Mutating a minibinder against a DUF433 domain protein from Myxococcia

The target was a DUF433 domain-containing protein from Myxococcia. The binder covered a surface of helices and loops that was rich in arginine, with hydrophobic patches on one helix and at the C-terminal tail. All structures and binding effects described here were computed, and none was measured.

Target sequence: MSGLPPVRVMHPHIELKAEDGAPFVRGTRIAVRRLYAWHKGGTSVETLLRRYPTLGPARLFDALAFAYDNLDLVEADLARERSLLAETDPDRPPAPMKQAKLPF

Starting binder sequence: SVRAEAERLLRDARAAIARAGDGPASRAQRATLERAVREIERYLREGDYKGLDEFLDKYFSILEDIIERLAAYANRLERAAQ

Predicted structure:
């Protein structure tokens, strides 16, 4: 059980990971949460297309549209990822003796 | 290809680490990326593309986030120095 909110609207270029229900661009490692977070934070579509040159505008816009059709899901997925990163954010006051939650 | 994905991630991580300097605010992020770089380099050196694929399947998105946060921090340092 993934713990994420259910998909409200499925999109043709998006698939959910079997392990945890996280939405990704079909056949890639490109997470919808990543594209959504960067775009929401001000990264342009043009910059995203340069970063992922094989993605193409159709899949990029479909991923962003999926995020806005399924905001509760994508926000929960992003929050889940960011809880692992709390110790690695240089904009936050340093926490003494904390280690990253990554196993490497 | 998995190799191409890994090599791009290595380039981005190394650039972010180099630009961030050695101050305490970015230490945890630099350390995490340095460990990830060593792991990816090991997979490539050993030709273990199955292990590399599994590693990227788990961590590609989170490493991209760390890289972007560190790059944003480096950008702020550079602006403050002007």
């Amino acid at each position: 059980m993934s713990g994420l909110p259910p998909v409200r609207v499925m999109h043709p270029h998006i698939e959910l990971k079997a392990e945890d229900g996280a939405p990704f661009v079909r056949g890639t490692r490109i997470a919808v949460r990543r594209l959504y977070a960067w775009h929401k934070g001000g990264t342009s579509v043009e910059t995203l297309l340069r970063r992922y040159p094989t993605l193409g505008p159709a899949r990029l816009f479909d991923a962003l549209a999926f995020a806005y059709d399924n905001l509760d899901l994508v926000e929960a997925d992003l929050a889940r990822e960011r809880s692992l990163l709390a110790e690695t954010d240089p904009d936050r006051p340093p926490a003494p003796m904390k280690q990253a939650k990554l196993p490497f | 290809s998995v190799r191409a994905e890994a090599e791009r991630l290595l380039r981005d991580a190394r650039a972010a680490i180099a630009r961030a300097g050695d101050g305490p605010a970015s230490r945890a992020q630099r350390a995490t990326l340095e460990r990830a770089v060593r792991e990816i380099e090991r997979y490539l050196r050993e030709g273990d593309y199955k292990g590399l694929d599994e590693f990227l399947d788990k961590y590609f998105s989170i490493l991209e986030d760390i890289i972007e946060r560190l790059a944003a921090y480096a950008n702020r340092l550079e602006r403050a120095a002007q």

The binder had three helices, and the third made most of the contacts. Binder E5 and D53 formed salt bridges with target R29, while S61, E64 and D65 met target R33, R34 and E81. Binder F55 and Y59 lay against the tail's F104. Mutations below always refer to the binder, and each variant was built on and compared with the baseline, the best design up to that point.

1. E68D with A72R gave a better predicted binder. On helix 3, E68 had only rested against target W38; the shorter aspartate kept that contact, hydrogen-bonded to W38 and formed a salt bridge with target R51. R72 just grazed target T43. The contacts pointed toward D68, though neither mutation was tested alone. Both entered the baseline.

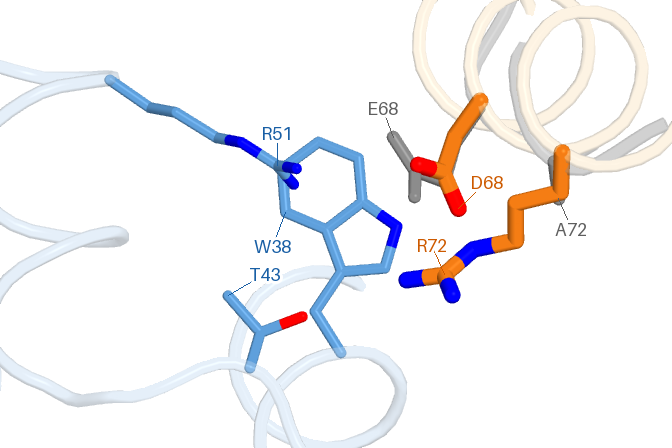
E68D and A72R near target W38, T43 and R51, with old side chains gray, new ones orange and target residues blue. Throughout, dashed lines are the polar contacts of just the one model drawn; some don't hold up in repeat predictions, and the text doesn't count them.

2. F60Q improved predicted binding and was carried forward. Both side chains at this helix 3 position packed against target R29. A polar amide may suit that charged neighborhood better than a phenyl ring, but no new hydrogen bond appeared to confirm this.

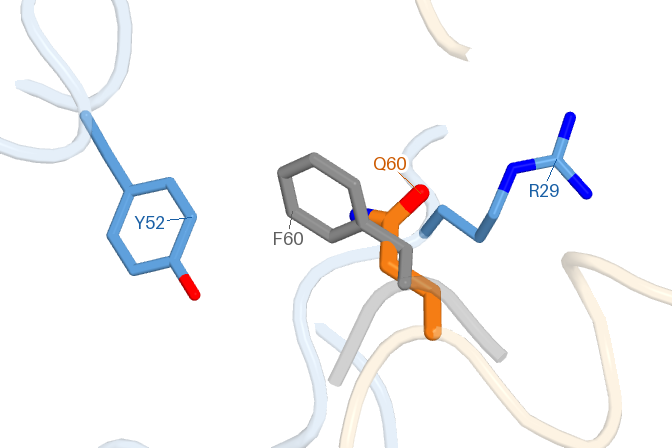
F60Q beside target R29 and Y52.

3. D65E left predicted binding essentially unchanged. The longer acid on helix 3 kept the salt bridge to target R34 and added one to R82, but lay near the like-charged E81. The binder also shifted, and its D68 lost the bridge to target R51, so gains and losses may have cancelled. The baseline kept D65.

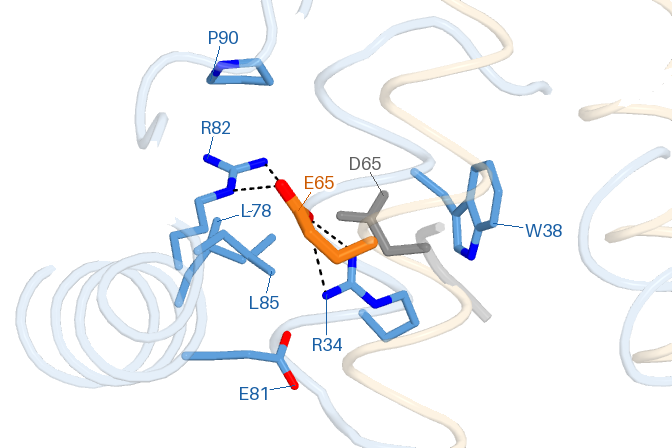
D65E among target R34, E81, R82 and L85.

4. D53F was predicted to be very harmful and was discarded. The helix 3 aspartate had held target R29 through a salt bridge and a backbone hydrogen bond, whereas phenylalanine merely leaned on it. This single mutation suggested that R29 needed a charged partner here.

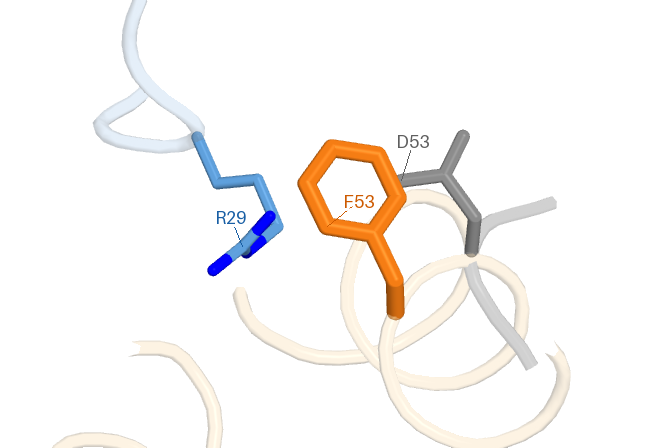
D53F next to target R29.

5. Y73L was predicted to be harmless, but brought no gain and was not kept. The tyrosine, late in helix 3, had touched target P90, while leucine found no lasting partner. That contact appeared dispensable.

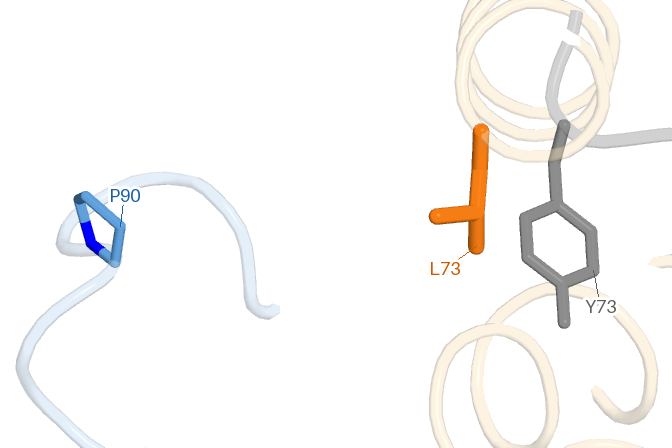
Y73L near target P90.

6. D53M with L56E made a much poorer predicted binder, and the baseline stood. Methionine hardly reached target R29. One turn along helix 3, E56 replaced leucine's packing with a salt bridge to that arginine. Moving the charge apparently could not make up for D53, although L56E may have carried its own cost.

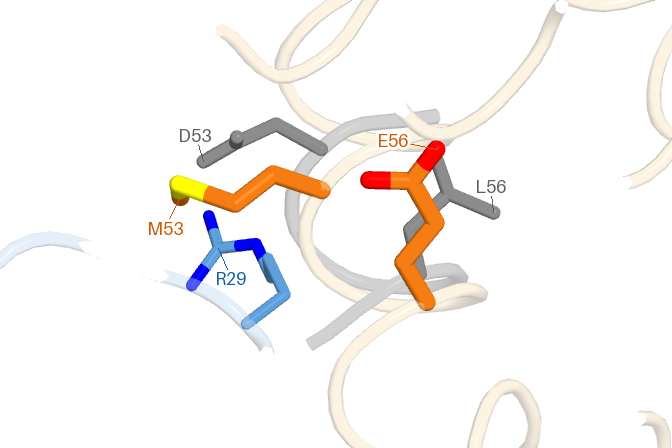
D53M and L56E around target R29.

7. Together, D53S, F55W, E64A and D68N sharply reduced predicted binding and were rejected. No reliable binding arrangement emerged, so new contacts could not be read. The set removed three helix 3 acids, which had engaged target R29, Y52 and R51, and enlarged a ring lying on target F104. Losing D53 alone might have been enough.

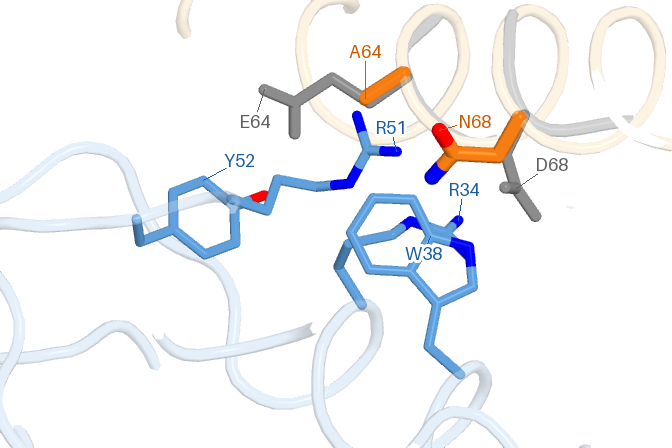
D68N and E64A near target R34, W38, R51 and Y52, with the variant superimposed on the baseline's pose.

8. E5D with Y59D was predicted to diminish binding greatly, and neither was kept. On helix 1, D5 preserved the salt bridge to target R29. D59 still touched target P103 and F104 but lost L102, and binder R35 lost its hydrogen bond to the F104 backbone. Putting a charge in place of a ring against this hydrophobic tail was the likelier cause.

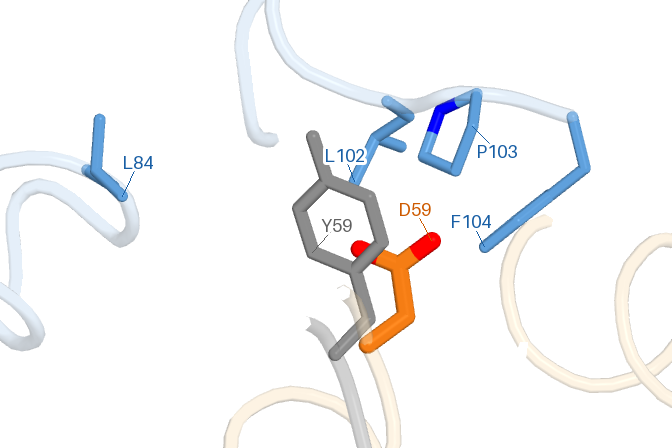
Y59D beside target L84, L102, P103 and F104.

9. With Q29Y and S61D, predicted binding fell steeply, so the baseline was retained. On helix 2, Y29 traded a hydrogen bond to the target T88 backbone for contacts along P93 to P96. D61 formed salt bridges with target R33 and R34 but lacked serine's hydrogen bond to E81. The binder shifted, and its I62 also left E81. Repulsion between D61 and that glutamate may have outweighed the new contacts.

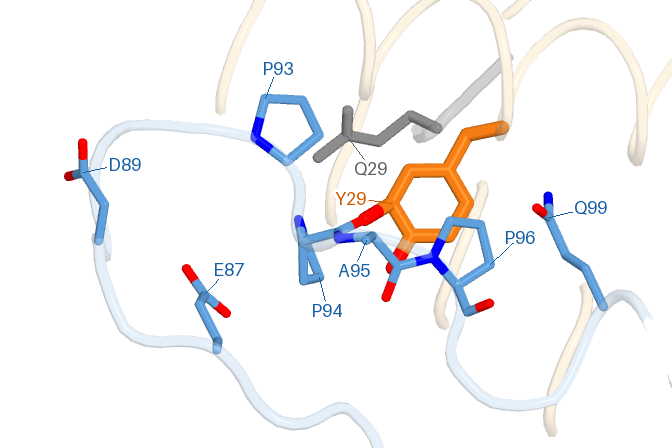
Q29Y alongside target P93, P94, A95 and P96.

10. A25Q, Q29L, E39A and D65E together were predicted to boost binding and became the baseline. In the loop before helix 2, Q25 settled against target P90. L29 gave up the hydrogen bond to target T88, and A39 no longer reached target F104, which binder L63 now touched. E65 bridged target R34 and R82 and packed on L85. Since D65E alone had been neutral, the gain presumably depended on its companions.

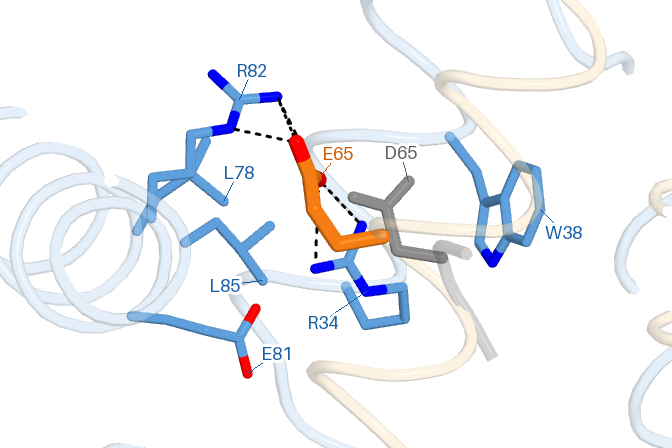
D65E with target R34, E81, R82 and L85.

11. Reverting with E65D gave a poorer predicted binder, so E65 stayed. Aspartate kept both salt bridges but lost the packing against target R82 and L85, and binder E64 and D68 also lost packing contacts. In this background, glutamate's extra methylene seemed to supply a fit that charge alone could not.

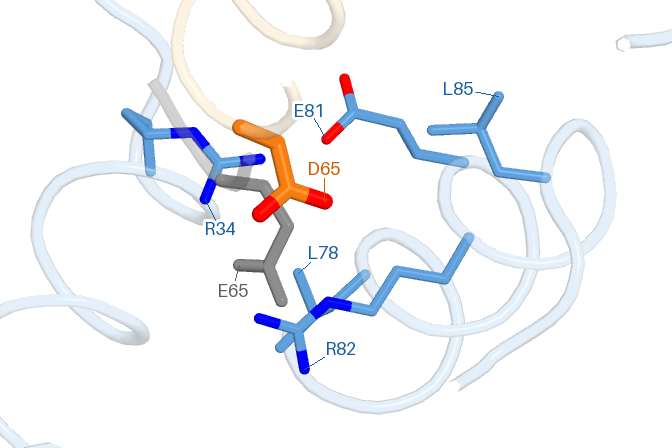
E65D facing target R34, E81, R82 and L85.

12. D57N made no real difference to predicted binding and was not adopted. At this helix 3 site, a salt bridge with target R29 became a hydrogen bond. A neutral polar partner seemed sufficient, perhaps because binder E5 and D53 already supplied negative charge.

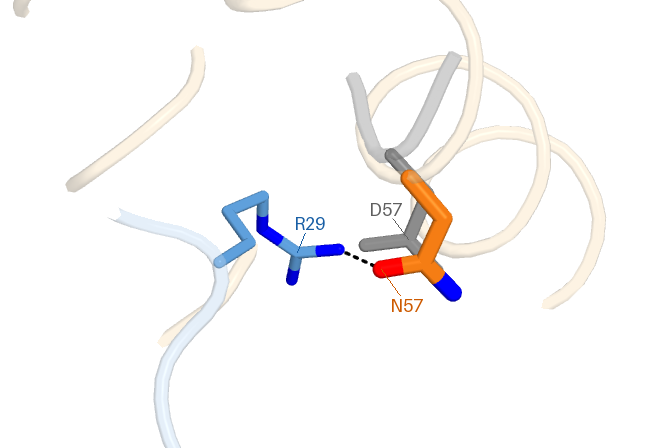
D57N next to target R29.

13. The combination of Q25M, F55T, L56A and Y59I was predicted to be severely harmful and was dropped. M25 moved from target P90 to P93 and P94, and A56 still touched target R29. T55 lost target F104, while I59 kept only P103 of its three tail partners. Stripping both aromatic rings from the tail probably mattered most.

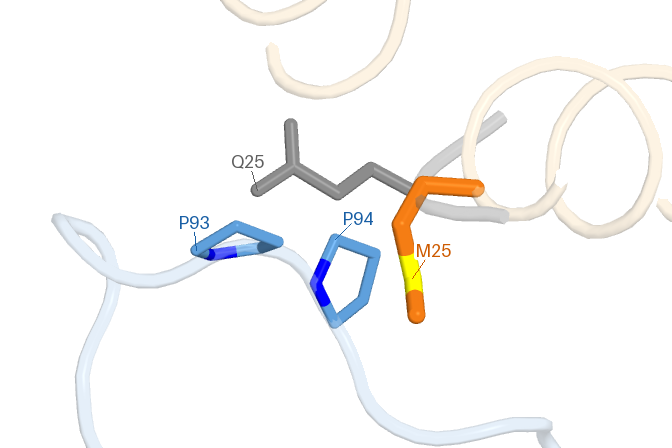
Q25M near target P93 and P94, with the baseline binder superimposed on the variant's pose.

14. A36L, D57E, S61D and E64D yielded a far poorer predicted binder, which was set aside. Its placement was too uncertain to assign contacts. Leucine may have crowded target F104 from helix 2, while the changes at 61 and 64 may have disrupted hydrogen bonds to target E81 and Y52.

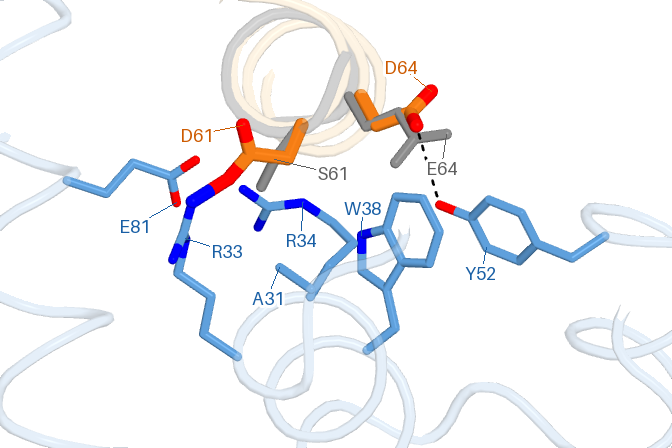
S61D and E64D amid target R33, R34, Y52 and E81.

15. Predicted binding was reduced by P24Y, Q25R, R35V and D57W, and none was retained. The two loop residues turned from target P90 toward P94. V35 still touched target F104 but could not make arginine's hydrogen bond to its backbone. W57 swapped a salt bridge for packing on target F24, T28 and R29. The added hydrophobic contact apparently did not repay these losses.

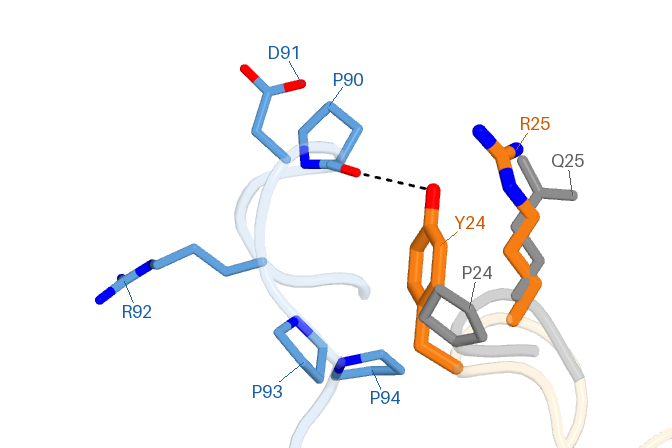
Q25R and P24Y beside the target loop from P90 to P94.

16. S61D, I62G, E64Q and E65D greatly diminished predicted binding, leaving the baseline in place. The variant could not be placed on the target with confidence. I62 had packed against target E81, L84, L85 and L102; glycine removed that side chain and tends to destabilize helices. E65D had already been unfavorable alone, so the cost was probably shared.

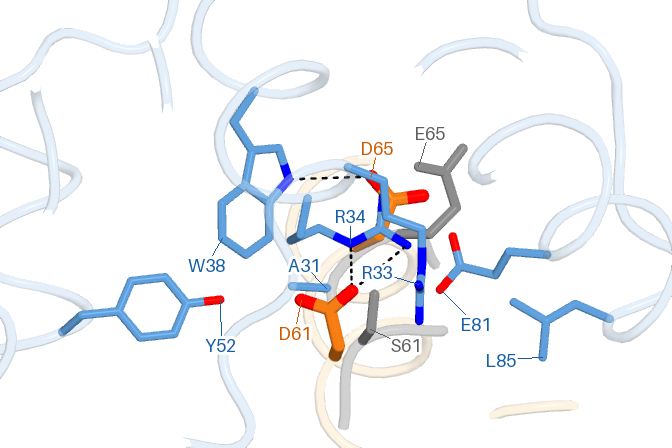
S61D and E65D near target R33, R34, E81 and L85.

17. With E5P, F55Y, D57N and E64R, predicted binding was much reduced, and the variant was rejected. No dependable model of the complex was obtained. Proline removed an acid that had paired with target R29, and R64 would have brought positive charge beside target R34. D57N had been neutral alone, but the other three effects could not be separated.

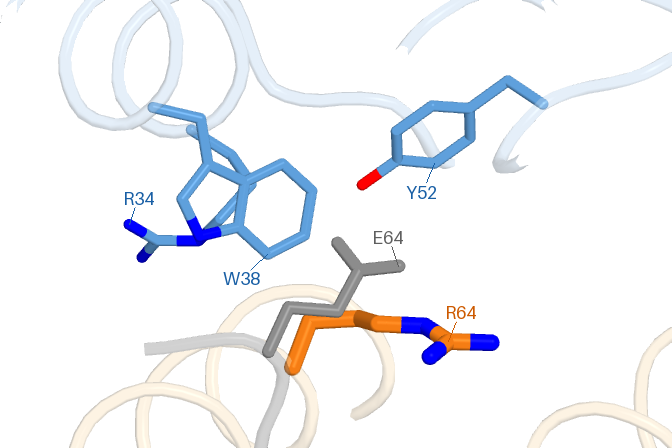
E64R near target R34, W38 and Y52.

The best design was variant 10, carrying A25Q, Q29L, E39A, F60Q, D65E, E68D and A72R. It was a far better predicted binder than the starting design, and its interface was modelled with confidence.

Final binder sequence: SVRAEAERLLRDARAAIARAGDGPQSRALRATLERAVRAIERYLREGDYKGLDEFLDKYQSILEEIIDRLARYANRLERAAQ

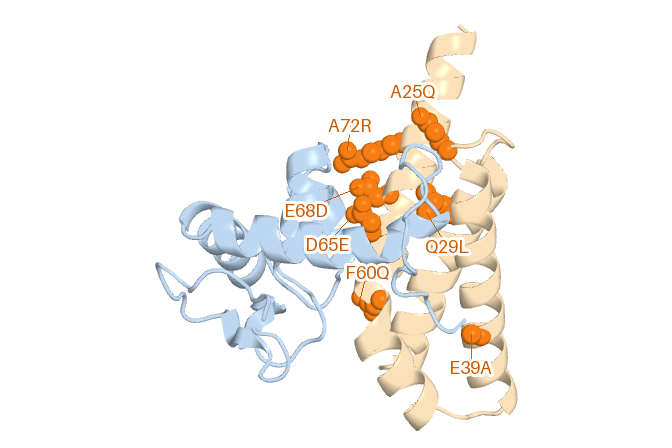
The final complex, with the target pale blue, the binder pale orange and side chains that differ from the start shown as orange spheres.

The predictions favored an interface carried mainly by helix 3. Around target R29, they favored aspartate at binder position 53, supported by E5, with glutamine over phenylalanine at 60 and either aspartate or asparagine at 57. Against target R34, R82 and L85, glutamate at 65 was preferred to aspartate in the final background. D68, beside target W38, arrived with R72 in a favorable pair.

Evidence elsewhere came from combined mutations and was less certain. It favored aromatic F55 and Y59, along with R35, against the target's tail; a small neutral serine at 61 between target R33, R34 and E81; hydrophobic I62 against target L84 and L85; and E64 beside target Y52. The changes to avoid, by these predictions, were removing the acid at 53, adding one at 59 or 61, and shrinking the side chains that covered the hydrophobic patches. Extra salt bridges did not by themselves ensure better predicted binding.